Q: The target is a BLUF domain-containing protein from Acinetobacter, or possibly one domain of it: MMKSVRLLYVSKIKNIDSNLKTNLIEILDEAVDFNYRNDVTGVLYYGHGYFVQCLEGQKDTIDDLFYTKIVKDDRHVNCEILYYAACEDNLFSQWSMKFSPVNQNITDFFMKYHLEEFNPYLLTAETTENFISVLAGEPELDVNSYVA

The starting design is a 94-residue minibinder: DREARRFARRFIRILRDMDVDTFVDVMDEIEDFLADPDNRAAFRAASRAGRAAARALIDRFFAEIREEYDLTEDQVRIFISLYDIEYYIEYYAQ

Predicted starting complex, target first:
């Protein structure tokens, strides 16, 4: 029985405009209206020239959201799915937007896997699930959580 | 959940009412603070002393920002949420 899927995508922000605040408000309005009504949870990271978003919800809802709205959104380009799989338990209790993180744990993740810079297009099948855990605010390993 | 939706709409309203130059300037202040190696070292040292010490350091920074830019407490909470400050504290308090 498949109730939910988890999807991770990355994209390149198209032209940083002087209207950052306006774009942010529009994204939040759209997300609150759609995601809340359709039980979509997750996180959208905005920063370093990239959007990185993890979404959880019913398969048909997530597929529709991604292919009819997200892919066609003109605020970004080169939208690429890095992870798509059925999930039994949600990692995110709600949907939220975050800026350029307090990003040492994300930076530490990239350094641990020998990725010289924050570039989410460099994630692979082997590293993506651990990256999603980092986005959800969970440490990868107890010992390594102190390296940050 | 109805409560989470109401919180999110209040968040958006507070953000919309904030002056854009103030928003950008405060963003720059926070990013500079978080990126400064001396501040990161001070935060790690405070975190080893405990969560309360780590929190006090962050609260002092935001108190300075609030006074400098004449922000309301609700406006400061916008930035705390956007920069995930609670997670930052929890990550280093472990």
């Amino acid at each position: 029985m498949m109730k939910s899927v988890r999807l991770l995508y990355v994209s390149k922000i198209k032209n940083i405009d002087s209207n950052l605040k306006t774009n942010l408000i529009e994204i939040l309005d759209e997300a609150v209206d759609f995601n809340y009504r359709n039980d979509v949870t997750g996180v959208l990271y905005y920063g370093h020239g990239y959007f990185v978003q993890c979404l959880e919800g019913q398969k048909d809802t997530i597929d529709d959201l991604f292919y009819t709205k997200i892919v066609k959104d003109d605020r970004h380009v080169n939208c690429e799915i890095l992870y798509y799989a059925a999930c039994e338990d949600n990692l995110f209790s709600q949907w939220s937007m975050k800026f350029s993180p307090v990003n040492q744990n994300i930076t530490d993740f990239f350094m641990k896997y020998h990725l010289e810079e924050f570039n989410p297009y460099l994630l692979t099948a082997e590293t993506t699930e651990n990256f999603i855990s980092v986005l959800a605010g969970e440490p990868e390993l107890d010992v390594n959580s102190y390296v940050a | 959940d109805r409560e989470a939706r109401r919180f999110a709409r209040r968040f958006i309203r507070i953000l919309r009412d904030m002056d854009v130059d103030t928003f950008v300037d405060v963003m720059d202040e926070i990013e500079d603070f978080l990126a400064d190696p001396d501040n990161r070292a001070a935060f790690r040292a405070a975190s080893r002393a405990g969560r309360a010490a780590a929190r006090a350091l962050i609260d002092r920074f935001f108190a300075e920002i609030r006074e400098e830019y004449d922000l309301t407490e609700d406006q400061v909470r916008i930035f705390i949420s956007l920069y995930d400050i609670e997670y930052y504290i929890e990550y280093y308090a472990q």

Where do they meet?

A: The binder's first two helices lie against a target helix carrying hydrophobic Leu24, Ile25, Leu28 and Val32 among charged Lys21, Asp29 and Asp33. Its last two helices meet the target strand around Lys98 and Phe99 and the stretch beyond. All structures and binding changes here are computed from modelled interfaces, not measured.

Q: What happens with Arg5 to Glu and Leu15 to Tyr?

A: In the template, meaning the best design so far, Arg5 pairs with target Asp33 and touches Tyr36, close to the like-charged Arg37. Leu15 contacts target Lys21, Leu24 and Ile25. Predicted affinity is about the same, so the template stays. Tyr15 meets target Leu28 and Asp29 in a shifted pose, while binder Ile12 loses both, so gains and losses may cancel.

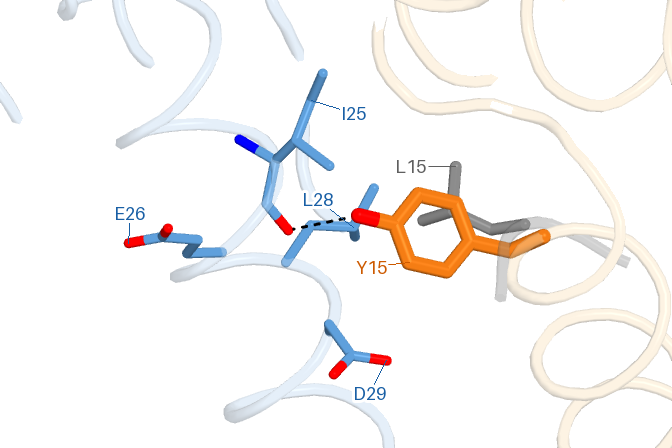
Leu15 to Tyr, with the old binder overlaid on the new pose, the old side chain gray, the new one orange, and target Ile25, Leu28 and Asp29 blue. In every panel, a dashed line is a polar contact in that particular model; some don't hold up in repeat predictions, and the text doesn't count them.

Q: And Arg5 to Tyr, Arg40 to Gln and Tyr87 to Ala?

A: Arg5 again sits by target Asp33 and Arg37, Arg40 grazes target Gln104, and Tyr87 rests on target Asn105 and Gly137. This mutant outperforms the template in silico and replaces it. Tyr5 lies against target Val32, Asp33 and Tyr36, hydrogen bonding to Asp33. Gln40 remains marginal and Ala87 has no steady contact. Trading charge repulsion for aromatic packing plausibly helps, though no single mutation can take the credit.

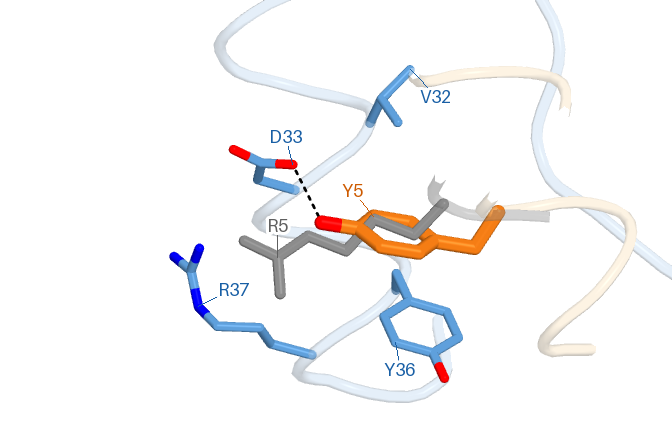
Arg5 to Tyr beside target Val32, Asp33, Tyr36 and Arg37.

Q: What about Val24 to Ala with Leu82 to Gly?

A: Val24 has no lasting target contact, while Leu82 meets target Phe99 through both side chain and backbone. Predicted binding hardly moves, and neither mutation is kept. Gly82 loses the packing but retains the backbone hydrogen bond, which may be the more important contact.

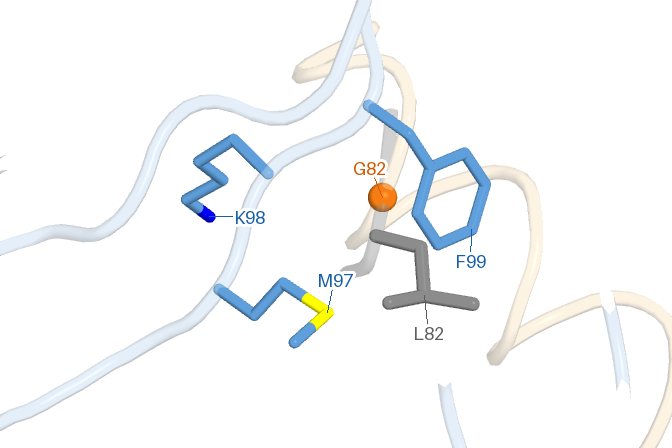
Leu82 to Gly beside target Met97, Lys98 and Phe99.

Q: How do Tyr5 to Glu, Arg55 to Glu and Arg60 to Asp fare?

A: Only Tyr5 engages the target, at Val32, Asp33 and Tyr36. The mutant is level in silico, so the template stands. Glu5 merely brushes target Val32, suggesting that the ring is dispensable, at least alongside these other charge changes.

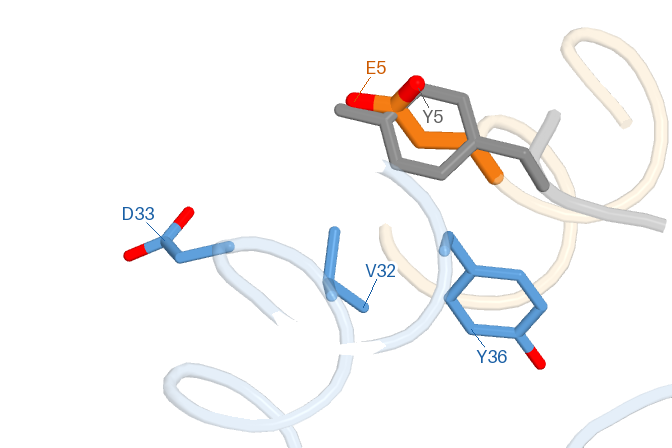
Tyr5 to Glu near target Val32, Asp33 and Tyr36.

Q: What of Leu15 to Gln and Tyr91 to Arg?

A: Leu15 now lightly touches target Ile25 and Leu28. Tyr91 lies on target Gln104 and Asp108, hydrogen bonding to the latter. The pair is expected to hurt and is dropped. Gln15 meets target Leu28 and Asp29, and Arg91 forms a salt bridge with target Asp108. The pose shifts, however, and binder Tyr5 and Ala8 come off target Val32, which may outweigh those additions.

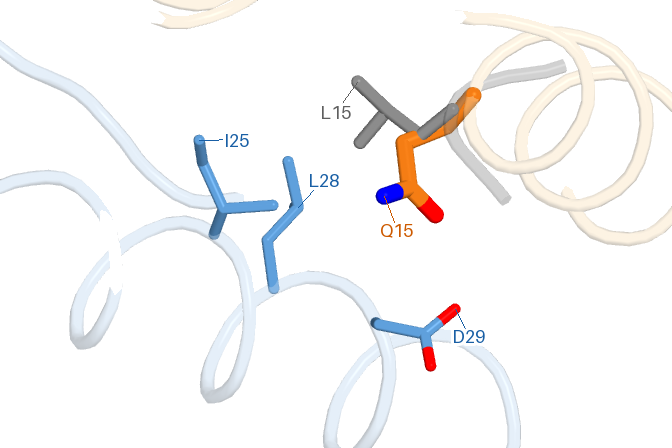
Leu15 to Gln near target Ile25, Leu28 and Asp29, with the old binder overlaid on the new pose.

Q: And Arg2 to Glu with Arg66 to Lys?

A: Arg2 skims target Tyr36, and Arg66 has no steady partner on the target. There is no clear predicted change, and the template stays. The contacts remain equally sparse, as fits peripheral positions.

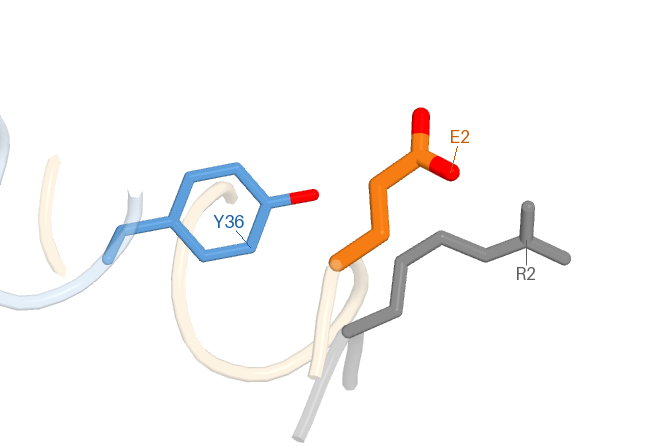
Arg2 to Glu near target Tyr36.

Q: What do Arg9 to Lys and Gln94 to His do?

A: Arg9 forms a salt bridge with target Asp33, and the binder's Gln94 grazes target Asn105. Predicted affinity is similar, so neither is adopted. Lys9 pairs with both target Asp29 and Asp33, while His94 loses contact. Either positive side chain seems to suit this acidic patch.

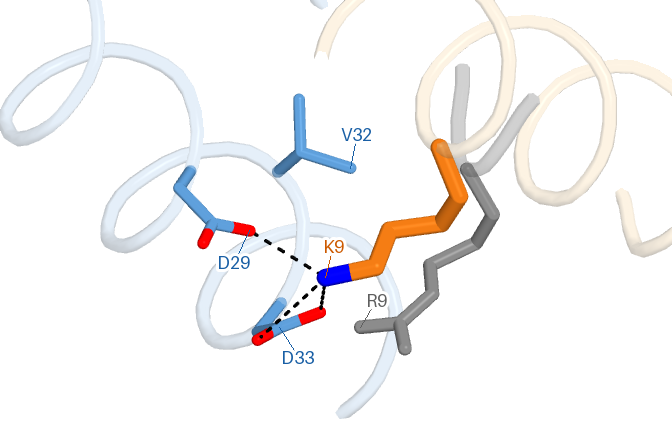
Arg9 to Lys beside target Asp29, Val32 and Asp33.

Q: How about Arg16 to Leu and Tyr83 to Ala?

A: Arg16 pairs with target Asp29, and Tyr83 rests against target Phe99. The mutant is predicted to bind worse and is set aside. Leu16 touches target Ile25, and Ala83 makes a backbone hydrogen bond to target Ser100. These probably fail to replace the salt bridge and aromatic packing, though either mutation could be responsible.

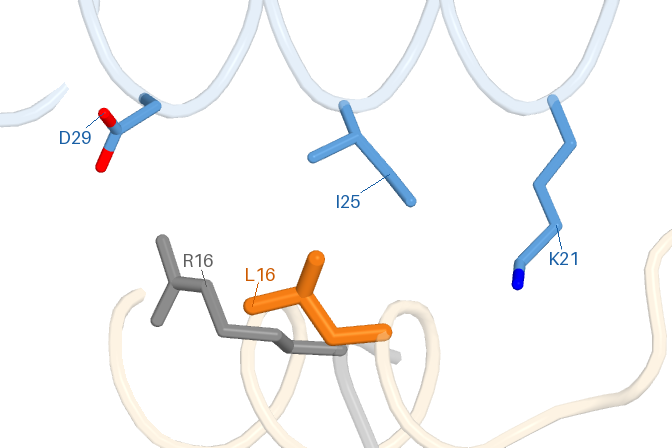
Arg16 to Leu near target Lys21, Ile25 and Asp29.

Q: And Arg2 to Met, Leu82 to Val and Tyr88 to His?

A: Leu82 holds target Phe99, whereas Arg2 only brushes target Tyr36, and Tyr88 target Val102 and Gln104. The prediction is roughly a tie, leaving the template in place. Val82 preserves both packing and backbone bond, Met2 stays marginal and His88 loses touch, so apparently little of importance changes.

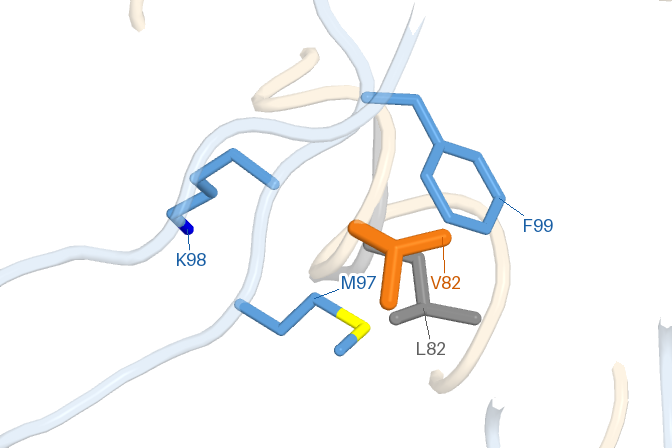
Leu82 to Val beside target Met97, Lys98 and Phe99.

Q: What comes of Ala8 to Leu with Val20 to Asp?

A: Ala8 touches target Val32, and Val20 touches target Lys21. This is a predicted gain, and the mutant becomes the template. Leu8 reaches target Trp95 as well as Val32. Asp20 adds a salt bridge with target Lys21 and a hydrogen bond to Asn19. Placing an acid beside that lysine is a plausible reason, but the extra packing may also contribute.

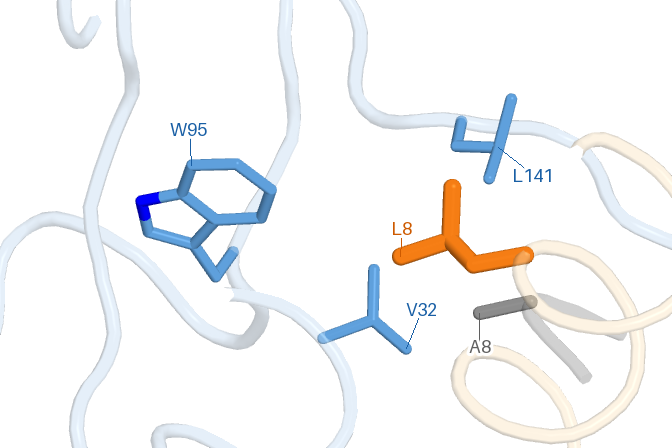
Ala8 to Leu near target Val32, Trp95 and Leu141.

Q: What about Asp84 to Tyr and Tyr91 to Leu?

A: Asp84 pairs with target Lys98, and Tyr91 contacts target Gln104 and Asp108. The mutant underperforms in silico and is not kept. Tyr84 finds new partners, including hydrogen bonds to target Tyr45 and the Pro139 backbone. Yet target Lys98 loses its salt bridge and its bond to binder Ser81, and Leu91 gives up target Asp108. Those polar links may be worth more than the added packing.

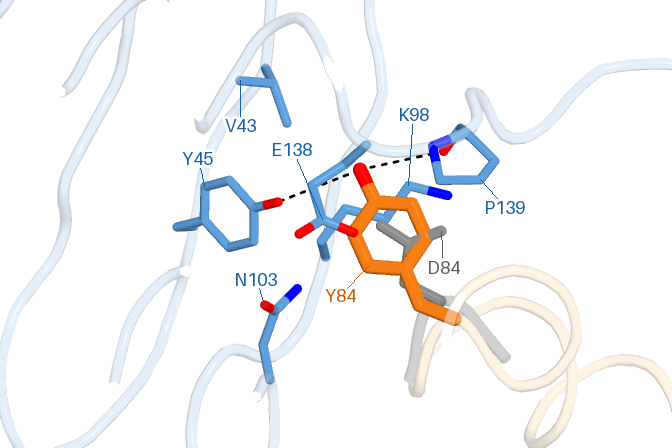
Asp84 to Tyr among target Tyr45, Lys98, Glu138 and Pro139.

Q: And Ile12 to Val with Ser81 to Asp?

A: Ile12 spans target Leu28, Asp29 and Val32, and Ser81 has a backbone hydrogen bond to target Lys98. Predicted binding is essentially unchanged, and the template remains. Val12 keeps only target Leu28, while Asp81 adds a salt bridge to target Lys98, possibly offsetting the lost packing.

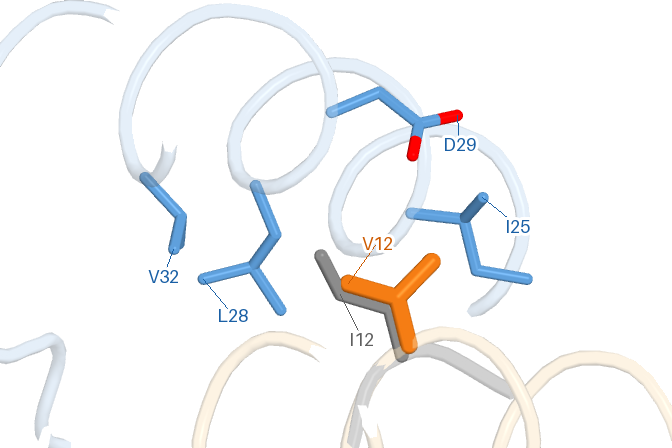
Ile12 to Val beside target Ile25, Leu28, Asp29 and Val32.

Q: How does Phe23 to Asp fare with Asp84 to Tyr?

A: Phe23 nestles against target Leu20, Lys21 and Leu24, and Asp84 pairs with target Lys98. Predicted affinity is far lower, so both are discarded. The binder takes a different pose, with Asp23 disengaged and Tyr84 on target Phe99, Val102 and Tyr146. A charge probably suits the leucine patch poorly, although Tyr84, also present in an earlier predicted loss, may share the blame.

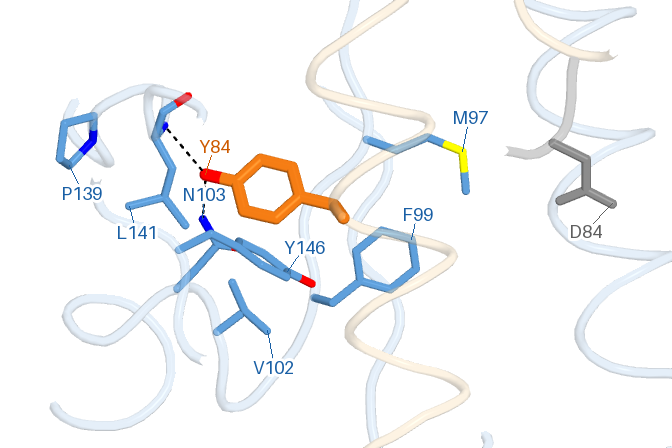
Asp84 to Tyr near target Phe99, Val102 and Tyr146, with the old binder overlaid on the new pose.

Q: What of Arg2 to Leu, Phe11 to Ile and Met18 to Trp?

A: Arg2 grazes target Tyr36, Phe11 leans on target Leu28, and the Met18 backbone bonds to target Lys21. The mutant performs comparably in silico and is not carried forward. Leu2 and Ile11 make only faint contact. Trp18 keeps the hydrogen bond, presumably because it needs no particular side chain.

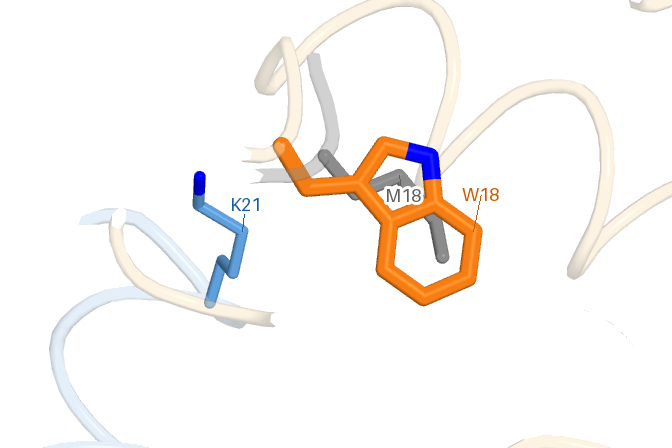
Met18 to Trp beside target Lys21.

Q: And Ile12 to His, Arg16 to Phe and Arg77 to Met?

A: Ile12 covers target Leu28, Asp29 and Val32. Arg16 contacts target Lys21 and Ile25 and pairs with Asp29, while Arg77 has no steady contact. Together they give a predicted loss, so the template holds. His12 hydrogen bonds to target Asp29 but leaves Leu28 and Val32. Phe16 cannot form a salt bridge, and binder Arg9 also loses its bridge to target Asp29. Poorer packing and charge pairing may both count.

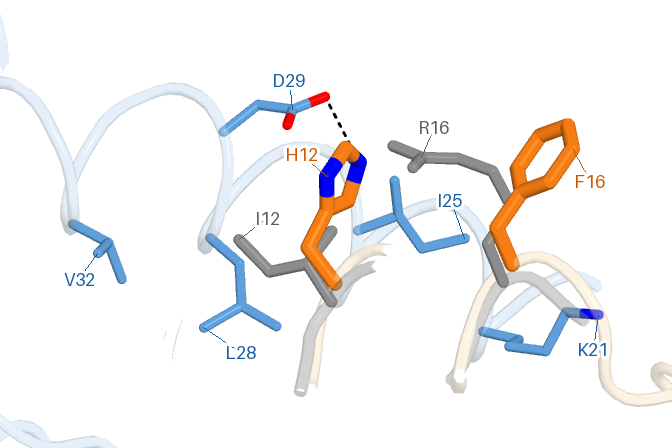
Ile12 to His and Arg16 to Phe along target Lys21, Ile25, Leu28, Asp29 and Val32.

Q: What happens with Tyr5 to Arg and Ile12 to Leu?

A: Tyr5 lies on target Val32, Asp33 and Tyr36, and Ile12 on target Leu28, Asp29 and Val32. The combination is expected to hurt and is left behind. Arg5 is back beside target Arg37, Leu12 trades target Val32 for Ile25, and binder Arg9 loses its salt bridges. Repulsion and reduced cover of target Val32 are both plausible causes.

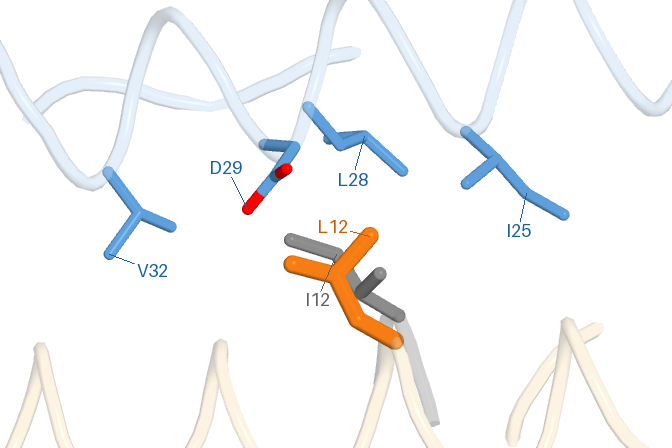
Ile12 to Leu beside target Ile25, Leu28, Asp29 and Val32.

Q: How about Phe7 to Arg and Leu8 to Gly?

A: Phe7 has no stable target contact, while Leu8 sits against target Val32 and Trp95. This mutant is predicted to bind better and becomes the template. Arg7 hydrogen bonds to target Gln94, and binder Leu82 gains target Met97. However, Gly8 scarcely reaches target Val32 and binder Tyr5 loses target Asp33, so the contacts do not readily explain the result.

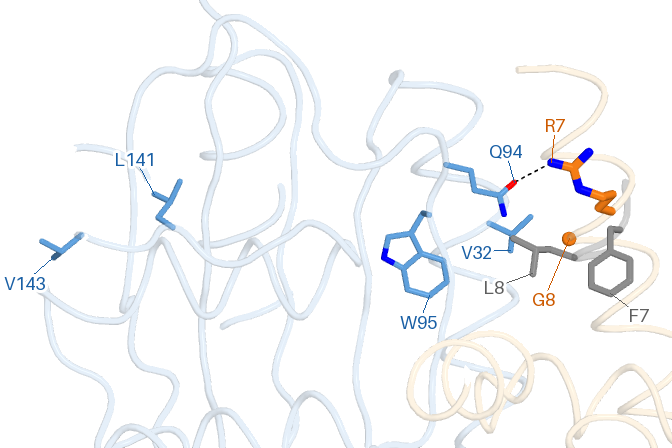
Phe7 to Arg and Leu8 to Gly near target Val32, Gln94 and Trp95.

Q: And Leu82 to Met with Tyr91 to Lys?

A: Leu82 touches target Met97 and Phe99, and Tyr91 target Gln104 and Asp108. Predicted affinity is lower, and the template stays. Met82 keeps target Phe99 but loses Met97, while Lys91 makes only a salt bridge with target Asp108. Every mutant replacing Tyr91 underperforms in silico, hinting that its ring and hydroxyl work together, though it never changes alone.

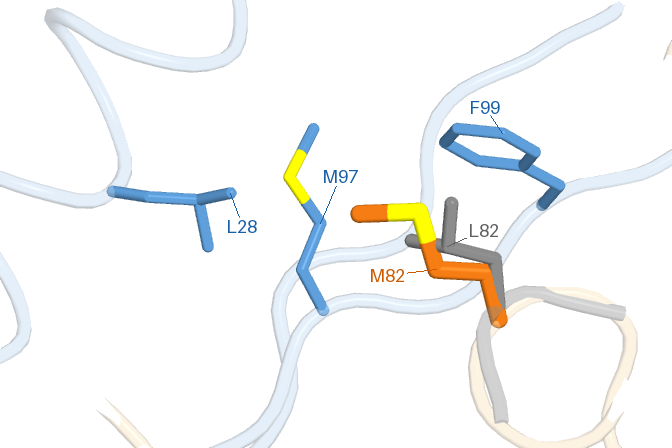
Leu82 to Met near target Leu28, Met97 and Phe99.

Q: Which design comes out best overall?

A: The one carrying Arg5 to Tyr, Phe7 to Arg, Ala8 to Gly, Val20 to Asp, Arg40 to Gln and Tyr87 to Ala. It is predicted to bind far better than the start, with a confidently modelled interface: DREAYRRGRRFIRILRDMDDDTFVDVMDEIEDFLADPDNQAAFRAASRAGRAAARALIDRFFAEIREEYDLTEDQVRIFISLYDIEAYIEYYAQ

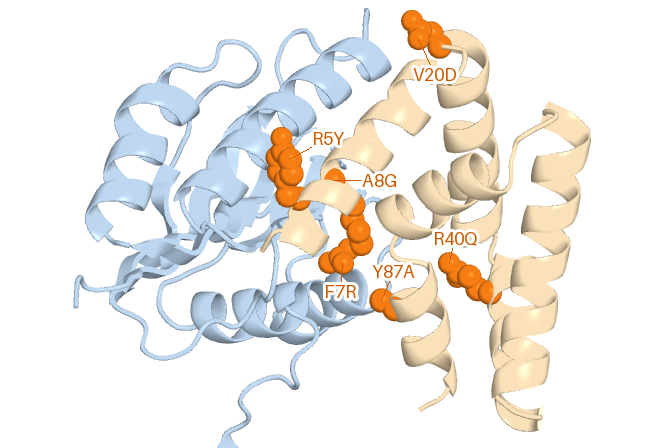
The final complex, with the target pale blue, the binder pale orange and side chains that differ from the start as orange spheres.

Q: So what does this target want from a binder?

A: The predictions favor a hydrophobic center, with binder Phe23 and Met27 against target Leu20 and Phe99, and binder Ile12 across target Leu28 and Val32. Around it they favor complementary charges: binder Asp20 by target Lys21, binder Asp84 by target Lys98, and positive residues at binder positions 9 and 16 facing target Asp29 and Asp33.

They also favor keeping binder Tyr83 on target Phe99 and binder Tyr91 on target Gln104 and Asp108, with Arg7 and Gly8 taken as a pair in the binder's first helix. Binder positions 18, 81 and 82 bond through their backbones and tolerate some variation.

Since the mutations come in groups, each preference is an inference. On the binder, the predictions argue against an acid at 23, arginine at 5, hydrophobic replacements at 16 or 84, and exchanging the tyrosine at 91 for a salt bridge.